Our target is a DUF6482 family protein from Pseudomonas aeruginosa. The site is a surface of beta strands and neighbouring loops, where hydrophobic side chains lie among charged ones.

Here is the target: MNMQDLAGRVQAGHIDALHLVSLEGGIYVLEAQMGGRAYPVEDDLGQPVSLRSVEHARQVLRGLDRVPVSLVS

And here is the starting binder, a nanobody: QVQLQESGGGLVQAGGSLRLSCAASGYIDSILYTGWYRQAPGKEREFVAAIYSGGSTLYADSVKGRFTISRDNAKNTVYLQMNSLKPEDTAVYYCAARETIPGSRPYWGQGTQVTVSS

We number residues sequentially along each chain, not by an antibody scheme. The structures are computed rather than measured, as is every verdict on whether a mutation strengthens, weakens or maintains binding.

At the start, the binder's framework pairs R45 with target E24 and rests F47 on target L23 and I27. CDR2 lies over target P40, E42 and P48, while CDR3 runs along target G36 to A38. We compare each trial with the best design so far, the reference.

Trial 1 is R98F, in CDR3, where the arginine grazes target V21, E31 and S73. The variant ranks far lower, and no reliable complex emerges. Losing a positive charge near the target's acidic E31 is a plausible cause.

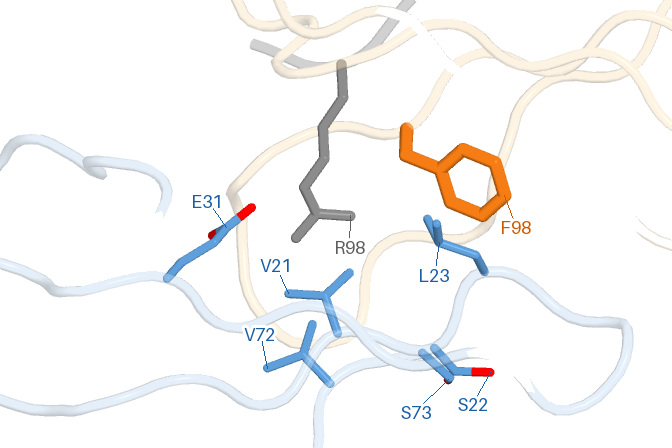
R98F beside target V21, E31 and S73, with the old side chain gray, the new one orange and target residues blue. The close-ups each come from a single predicted structure, whose polar contacts are dashed; the text follows the consensus of the predictions, so the two can differ.

Trial 2 combines Y33N in CDR1 with S56H in CDR2. The tyrosine brushes target L23 and E31; the serine hydrogen-bonds to target E42 and lies against P48. The pair comes out behind in the prediction. Its placement is uncertain, so we can only suspect that asparagine offers too little hydrophobic surface, or that histidine fits the serine's niche poorly.

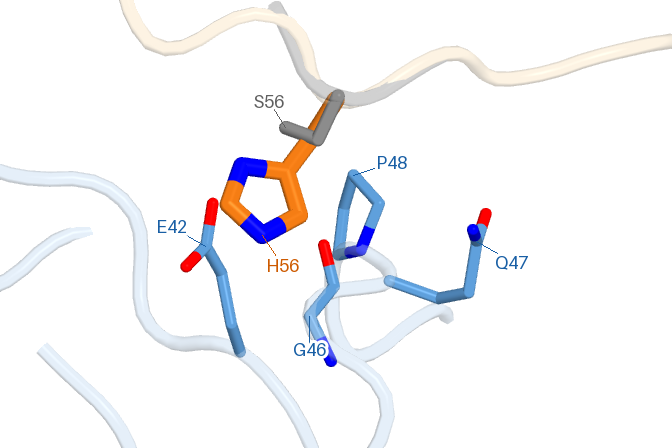
S56H near target E42 and P48, with the variant laid onto the reference pose.

Trial 3 makes E99L and T100I in CDR3. The glutamate has no lasting target contact, and the threonine forms a backbone-to-backbone hydrogen bond with target A38. Predicted affinity is about the same, so we keep the reference. Isoleucine adds contact with target R37 and retains the backbone bond, which needs no particular side-chain atoms.

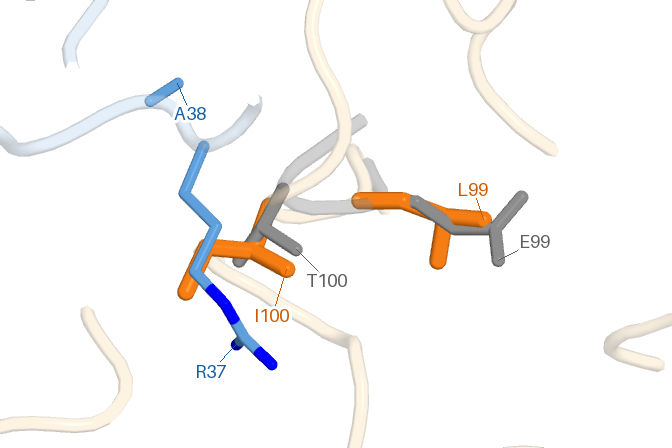
T100I and E99L with target R37 and A38.

Trial 4 brings Y52R and L58V to CDR2. The tyrosine sits on target P40 and P48, and the leucine skims target L23, I27, V29, P48 and S50. This is predicted to be very harmful, and the binder cannot be placed with confidence. Aromatic rings stack well on prolines, so losing one may matter, though shortening the leucine could too.

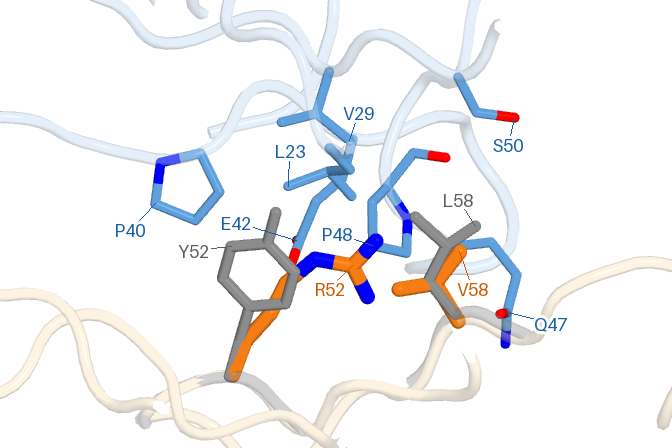
Y52R and L58V near target V29, P40 and P48, with the variant laid onto the reference pose.

Trial 5 is L58W alone, changing that same leucine at the edge of target L23, I27 and V29. Predicted affinity is far lower, with no trustworthy arrangement to inspect. Tryptophan is hydrophobic too, so the trouble is probably its size or shape.

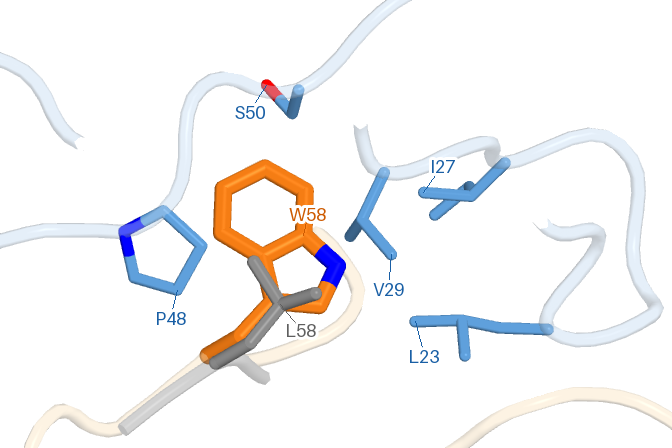
L58W among target L23, I27, V29, P48 and S50.

Trial 6 pairs L32I with T100R. The CDR1 leucine lightly meets target E31, A38 and P40, and the threonine has its backbone bond to target A38. The pair is predicted to be harmless but brings no gain, and the reference stays. Isoleucine settles more closely on the same neighbours. Arginine keeps the backbone bond and adds hydrogen bonding to target A38, but puts positive charge near target R37. Gains and costs may cancel.

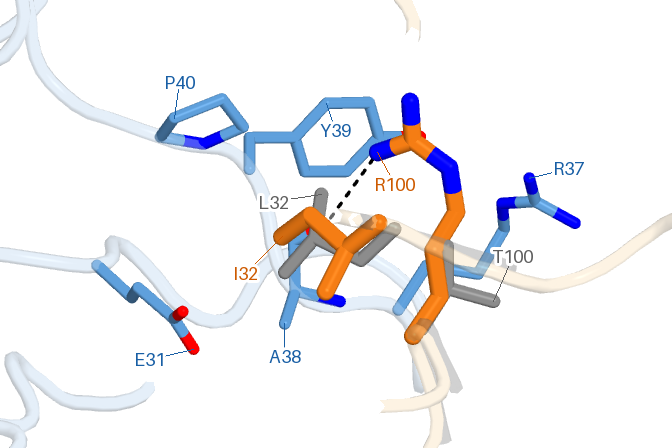
T100R and L32I with target E31, R37, A38 and P40.

Trial 7 joins Y33W to T100R. The tyrosine only brushes target L23 and E31, while the threonine bonds to the backbone of target A38. This variant comes out far ahead in the prediction and becomes the reference. Tryptophan presses on target L23, and arginine preserves the backbone bond. Since T100R brought no gain in its earlier pairing, hydrophobic contact from the tryptophan is a tempting explanation, but neither mutation is tested alone.

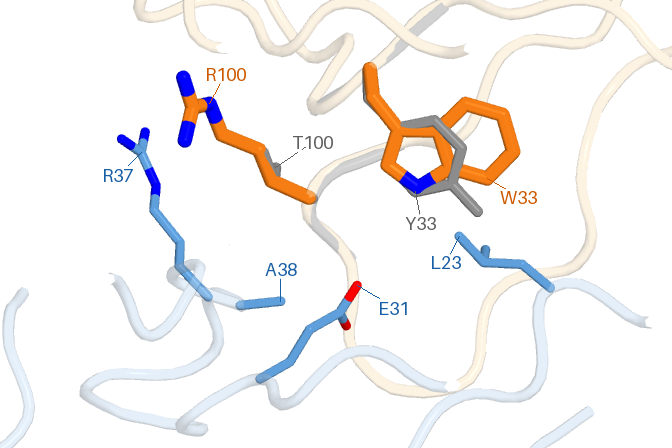
T100R and Y33W with target L23, E31, R37 and A38.

Trial 8 is R100V, replacing an arginine whose steady contact is the backbone bond to target A38. It is predicted to boost binding, and we carry it forward. Valine keeps that bond and leans on target R37. It probably helps by removing a like charge and favoring an extended backbone. Touching target R37 seems insufficient by itself, since isoleucine did so in trial 3 without a gain.

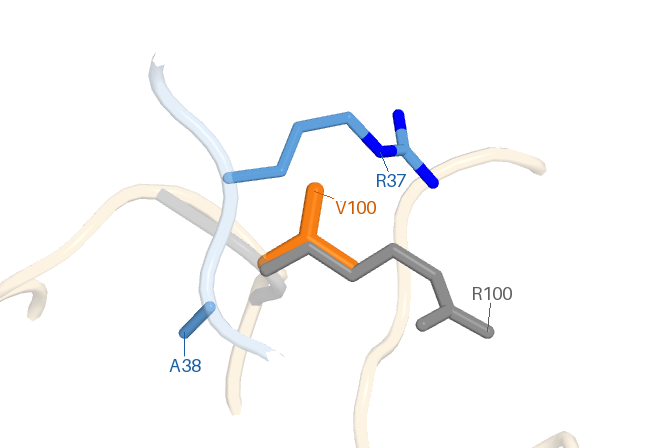
R100V beside target R37 and A38.

Trial 9 makes T57L in CDR2 and P102R in CDR3. The threonine grazes target Q47 and P48; the proline nestles against target Q33, G36 and R37. The variant ranks far lower. Leucine remains peripheral, while arginine contacts target G36, with a backbone bond, but gives up Q33 and R37. Binder S56 also gains a bond to the backbone of target G46. These bonds may not repay the loss of proline's fit and rigidity.

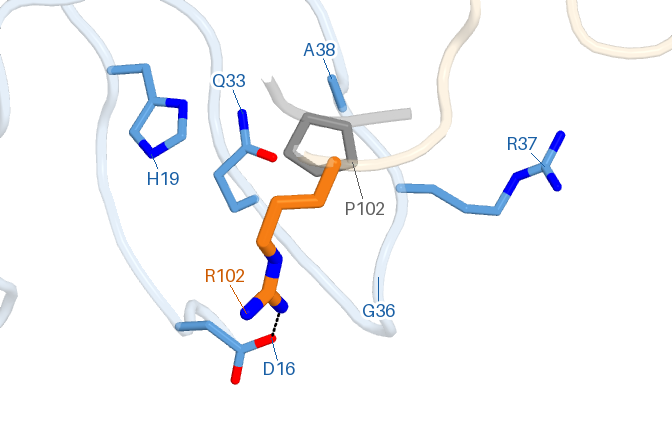
P102R with target H19, Q33, G36 and R37.

Trial 10 is L32K with R98N. The leucine lies loosely by target E31, A38 and P40, and in this reference the arginine forms a salt bridge with target E31. The pair is predicted to diminish binding sharply. Lysine takes over the bridge, and the binder shifts. Its W33 gains packing on target L23, V29 and P48, but its R45, F47 and Y52 lose their hold on target E24, L23 and P48, respectively. Apparently it matters where the positive charge comes from.

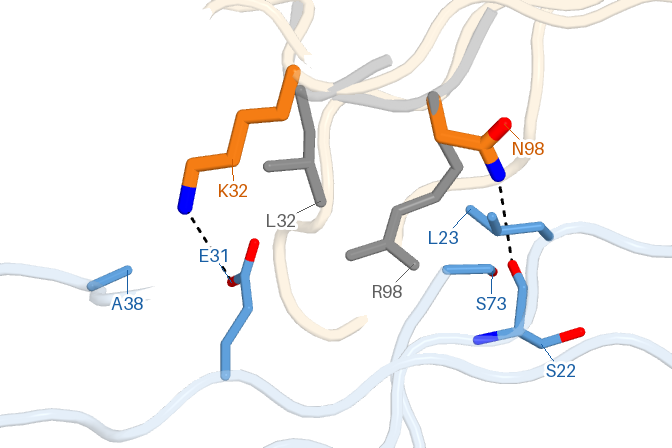
R98N and L32K near target L23, E31 and S73, with the old binder laid onto the new pose.

Trial 11 makes W33L and T57I. In the current reference the tryptophan only skims target L23, and the threonine skims target Q47 and P48. Predicted affinity is higher, and both mutations enter the reference. The new side chains make only faint contact, but binder Y52 now lies against target E31 and hydrogen-bonds to it. The benefit may therefore be indirect, and we cannot assign it to either mutation.

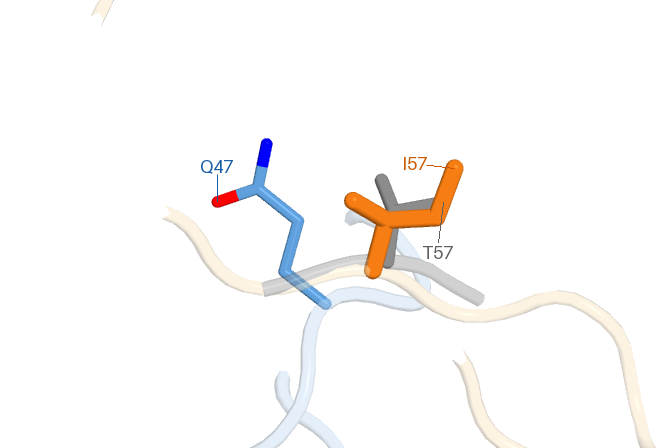
T57I beside target Q47.

Trial 12 combines S56V and I57M. The serine hydrogen-bonds to target E42 and rests on P48, which the isoleucine just reaches. The variant comes out far behind in the prediction. Valine contacts target E42, Q47 and P48, methionine stays marginal, and binder L58 gains contact with target L23. The likely cost is leaving the target's carboxylate beside a greasy group instead of a hydroxyl.

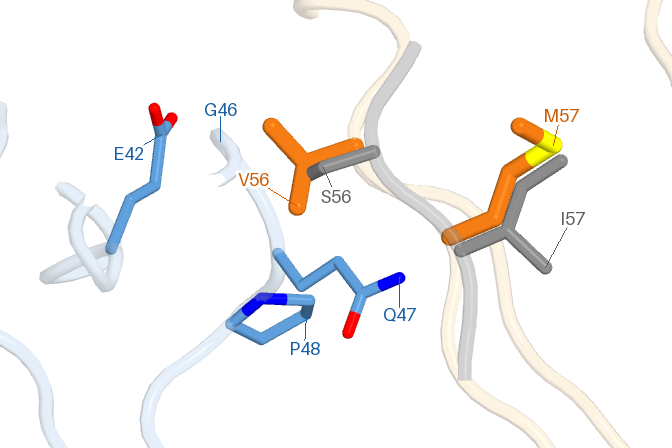
S56V and I57M with target E42, Q47 and P48.

Trial 13 is I57V, trimming a side chain that grazes target P48. It ranks about level, so the reference keeps isoleucine. Valine makes the same light contact, and binder L58 again gains contact with target L23. The extra methyl group seems to matter little.

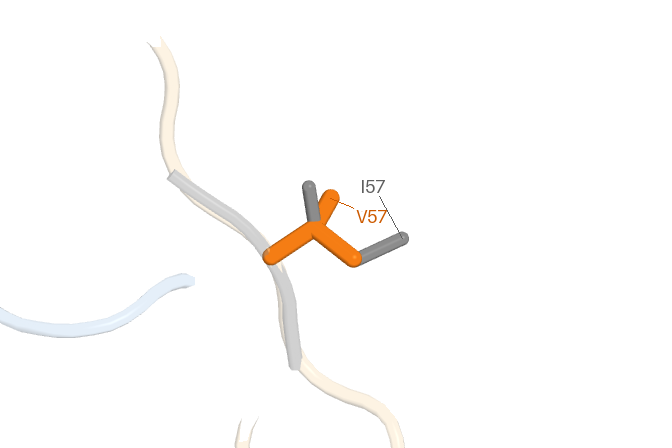
I57V, with no target residue close enough to draw.

Trial 14 makes L32S and P102H. The leucine now rests on target A38, and the proline on target Q33, G36 and R37. The pair is predicted to be very harmful. Serine scarcely reaches the target, and histidine finds no stable partner. Binder R98 trades its bridge with target E31 for contacts with target V21 and S73, and binder V100 loses its backbone bond. This suggests a disturbance spreading through CDR3.

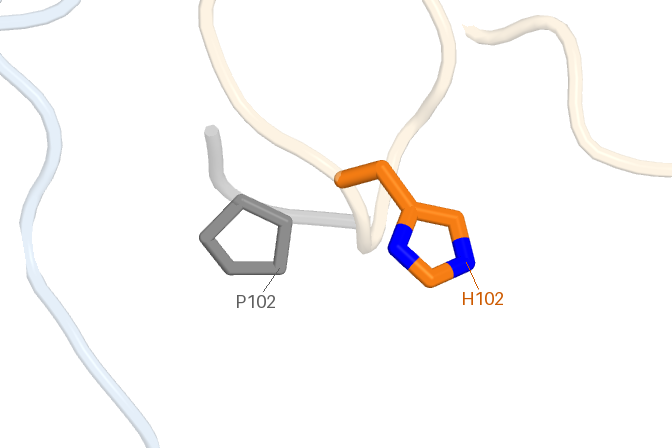
P102H, with the old binder laid onto the new pose and no target residue close enough to draw.

Trial 15 pairs L32Y with Y52K. The leucine touches target A38; the tyrosine hydrogen-bonds to target E31 and lies against E31, P40 and P48. Predicted affinity is much lower, and no dependable complex is found. Lysine might complement the target's glutamate, but probably cannot replace a ring against its prolines. Added bulk at binder position 32 may also contribute.

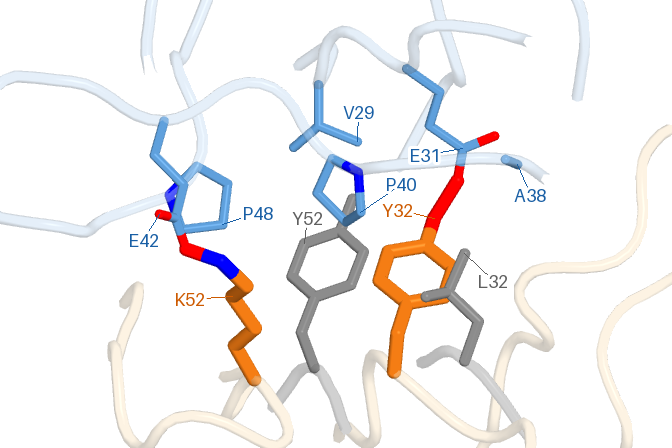
Y52K and L32Y with target E31, A38, P40 and P48.

Trial 16 is S56I with V100Y. The serine bonds to target E42 and touches P48, and the valine contacts target R37 while holding the backbone of A38. The variant ranks far lower. Both new side chains find packing, but both hydrogen bonds disappear. Binder Y52 also leaves target P48, and binder P102 exchanges target Q33 and G36 for H19. The larger residues may be prying the loops out of position.

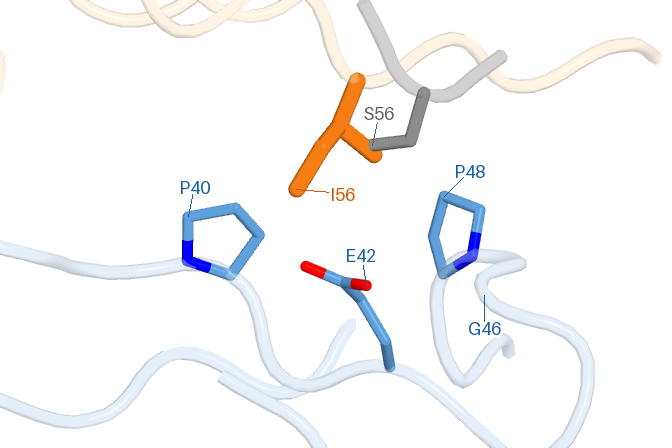
S56I among target P40, E42, G46 and P48.

Trial 17 makes E99L and S104G, at CDR3 positions with no persistent target contact. Predicted affinity is essentially unchanged, and the reference stands. Neither new residue engages the target, which probably explains the tolerance, although binder P102 loses contact with target G36.

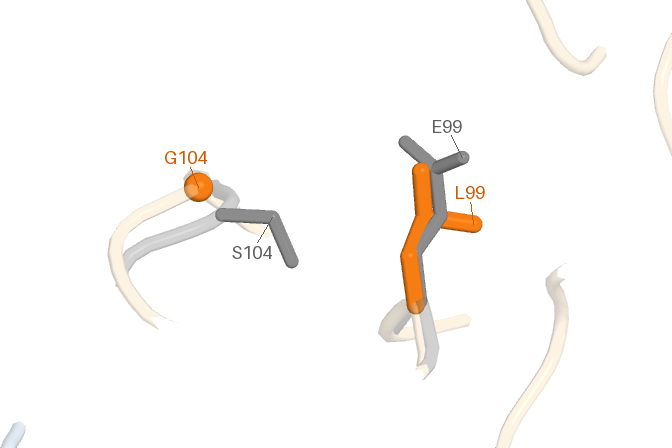
E99L and S104G, with no target residue near enough to draw.

Trial 18 combines Y52F and P102T. The tyrosine bonds to target E31 and covers P40 and P48, while the proline meets target Q33, G36 and R37. The pair is predicted to diminish binding greatly. Phenylalanine, lacking the hydroxyl, loses the bond and sits on target V29 and P48. Threonine hydrogen-bonds to target Q33 and G36 but leaves R37, and binder L32 moves from target A38 to P40. Either the missing hydroxyl or the missing proline could be responsible.

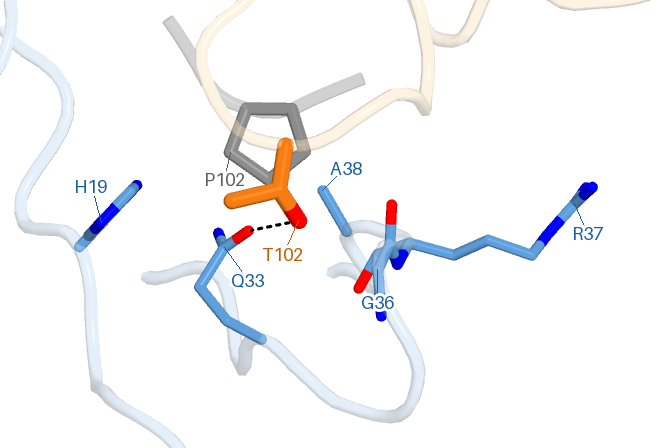
P102T with target Q33, G36 and R37.

Trial 19 is L58Y, where the leucine now fits against target V29 and P48. It comes out far behind in the prediction, with no convincing placement. As with tryptophan, a large aromatic side chain seems more than this spot can accommodate.

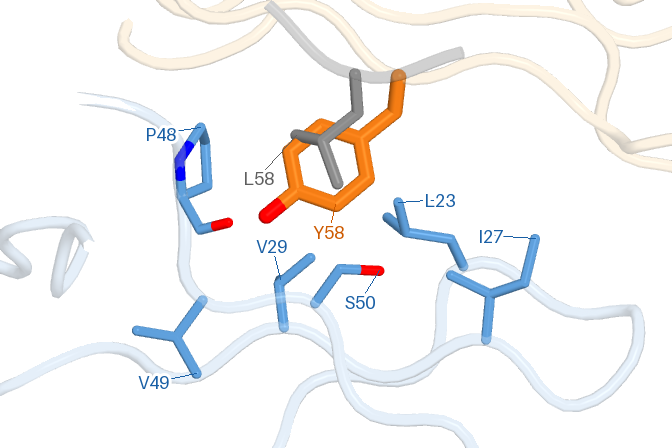
L58Y among target L23, V29, P48 and S50.

The best design overall is thus the one from trial 11. It carries Y33L, T57I and T100V relative to the start, ranks far higher than that design, and has a confidently predicted interface.

Here is its sequence: QVQLQESGGGLVQAGGSLRLSCAASGYIDSILLTGWYRQAPGKEREFVAAIYSGGSILYADSVKGRFTISRDNAKNTVYLQMNSLKPEDTAVYYCAAREVIPGSRPYWGQGTQVTVSS

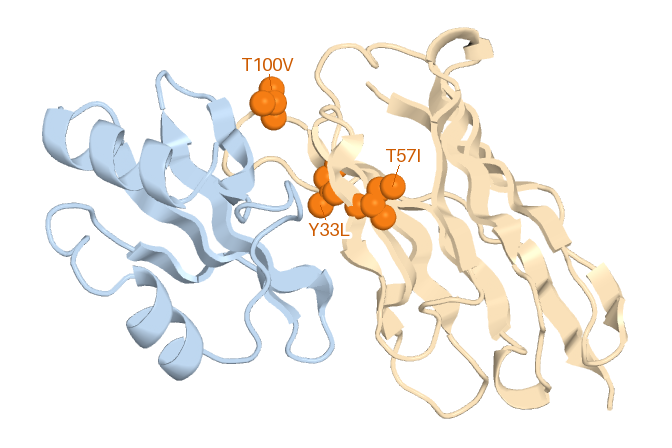
The whole final complex, with the target pale blue, the binder pale orange and side chains that differ from the start as orange spheres.

So what does this target want? The predictions favor a partner for each of its acidic residues at the site: binder R45 for target E24, binder R98 and Y52 for target E31, and the small hydroxyl of binder S56 for target E42. They favor close hydrophobic fit, with framework Y37 and F47 on target L23, binder Y52 across target P40 and P48, binder L58 on target V29 and P48, and binder L32 on target A38. In CDR3, they favor a compact valine at 100 that keeps the backbone bond to target A38, and proline at 102 against target Q33, G36 and R37.

Leucine at binder position 33 does well alongside isoleucine or valine at 57, and positions 99 and 104 appear tolerant. The predictions argue most directly against large aromatics at binder position 58 and phenylalanine at 98. With the caution that the evidence comes from paired mutations, they also disfavor enlarging binder S56 or replacing binder Y52 or P102, even when new contacts appear in exchange.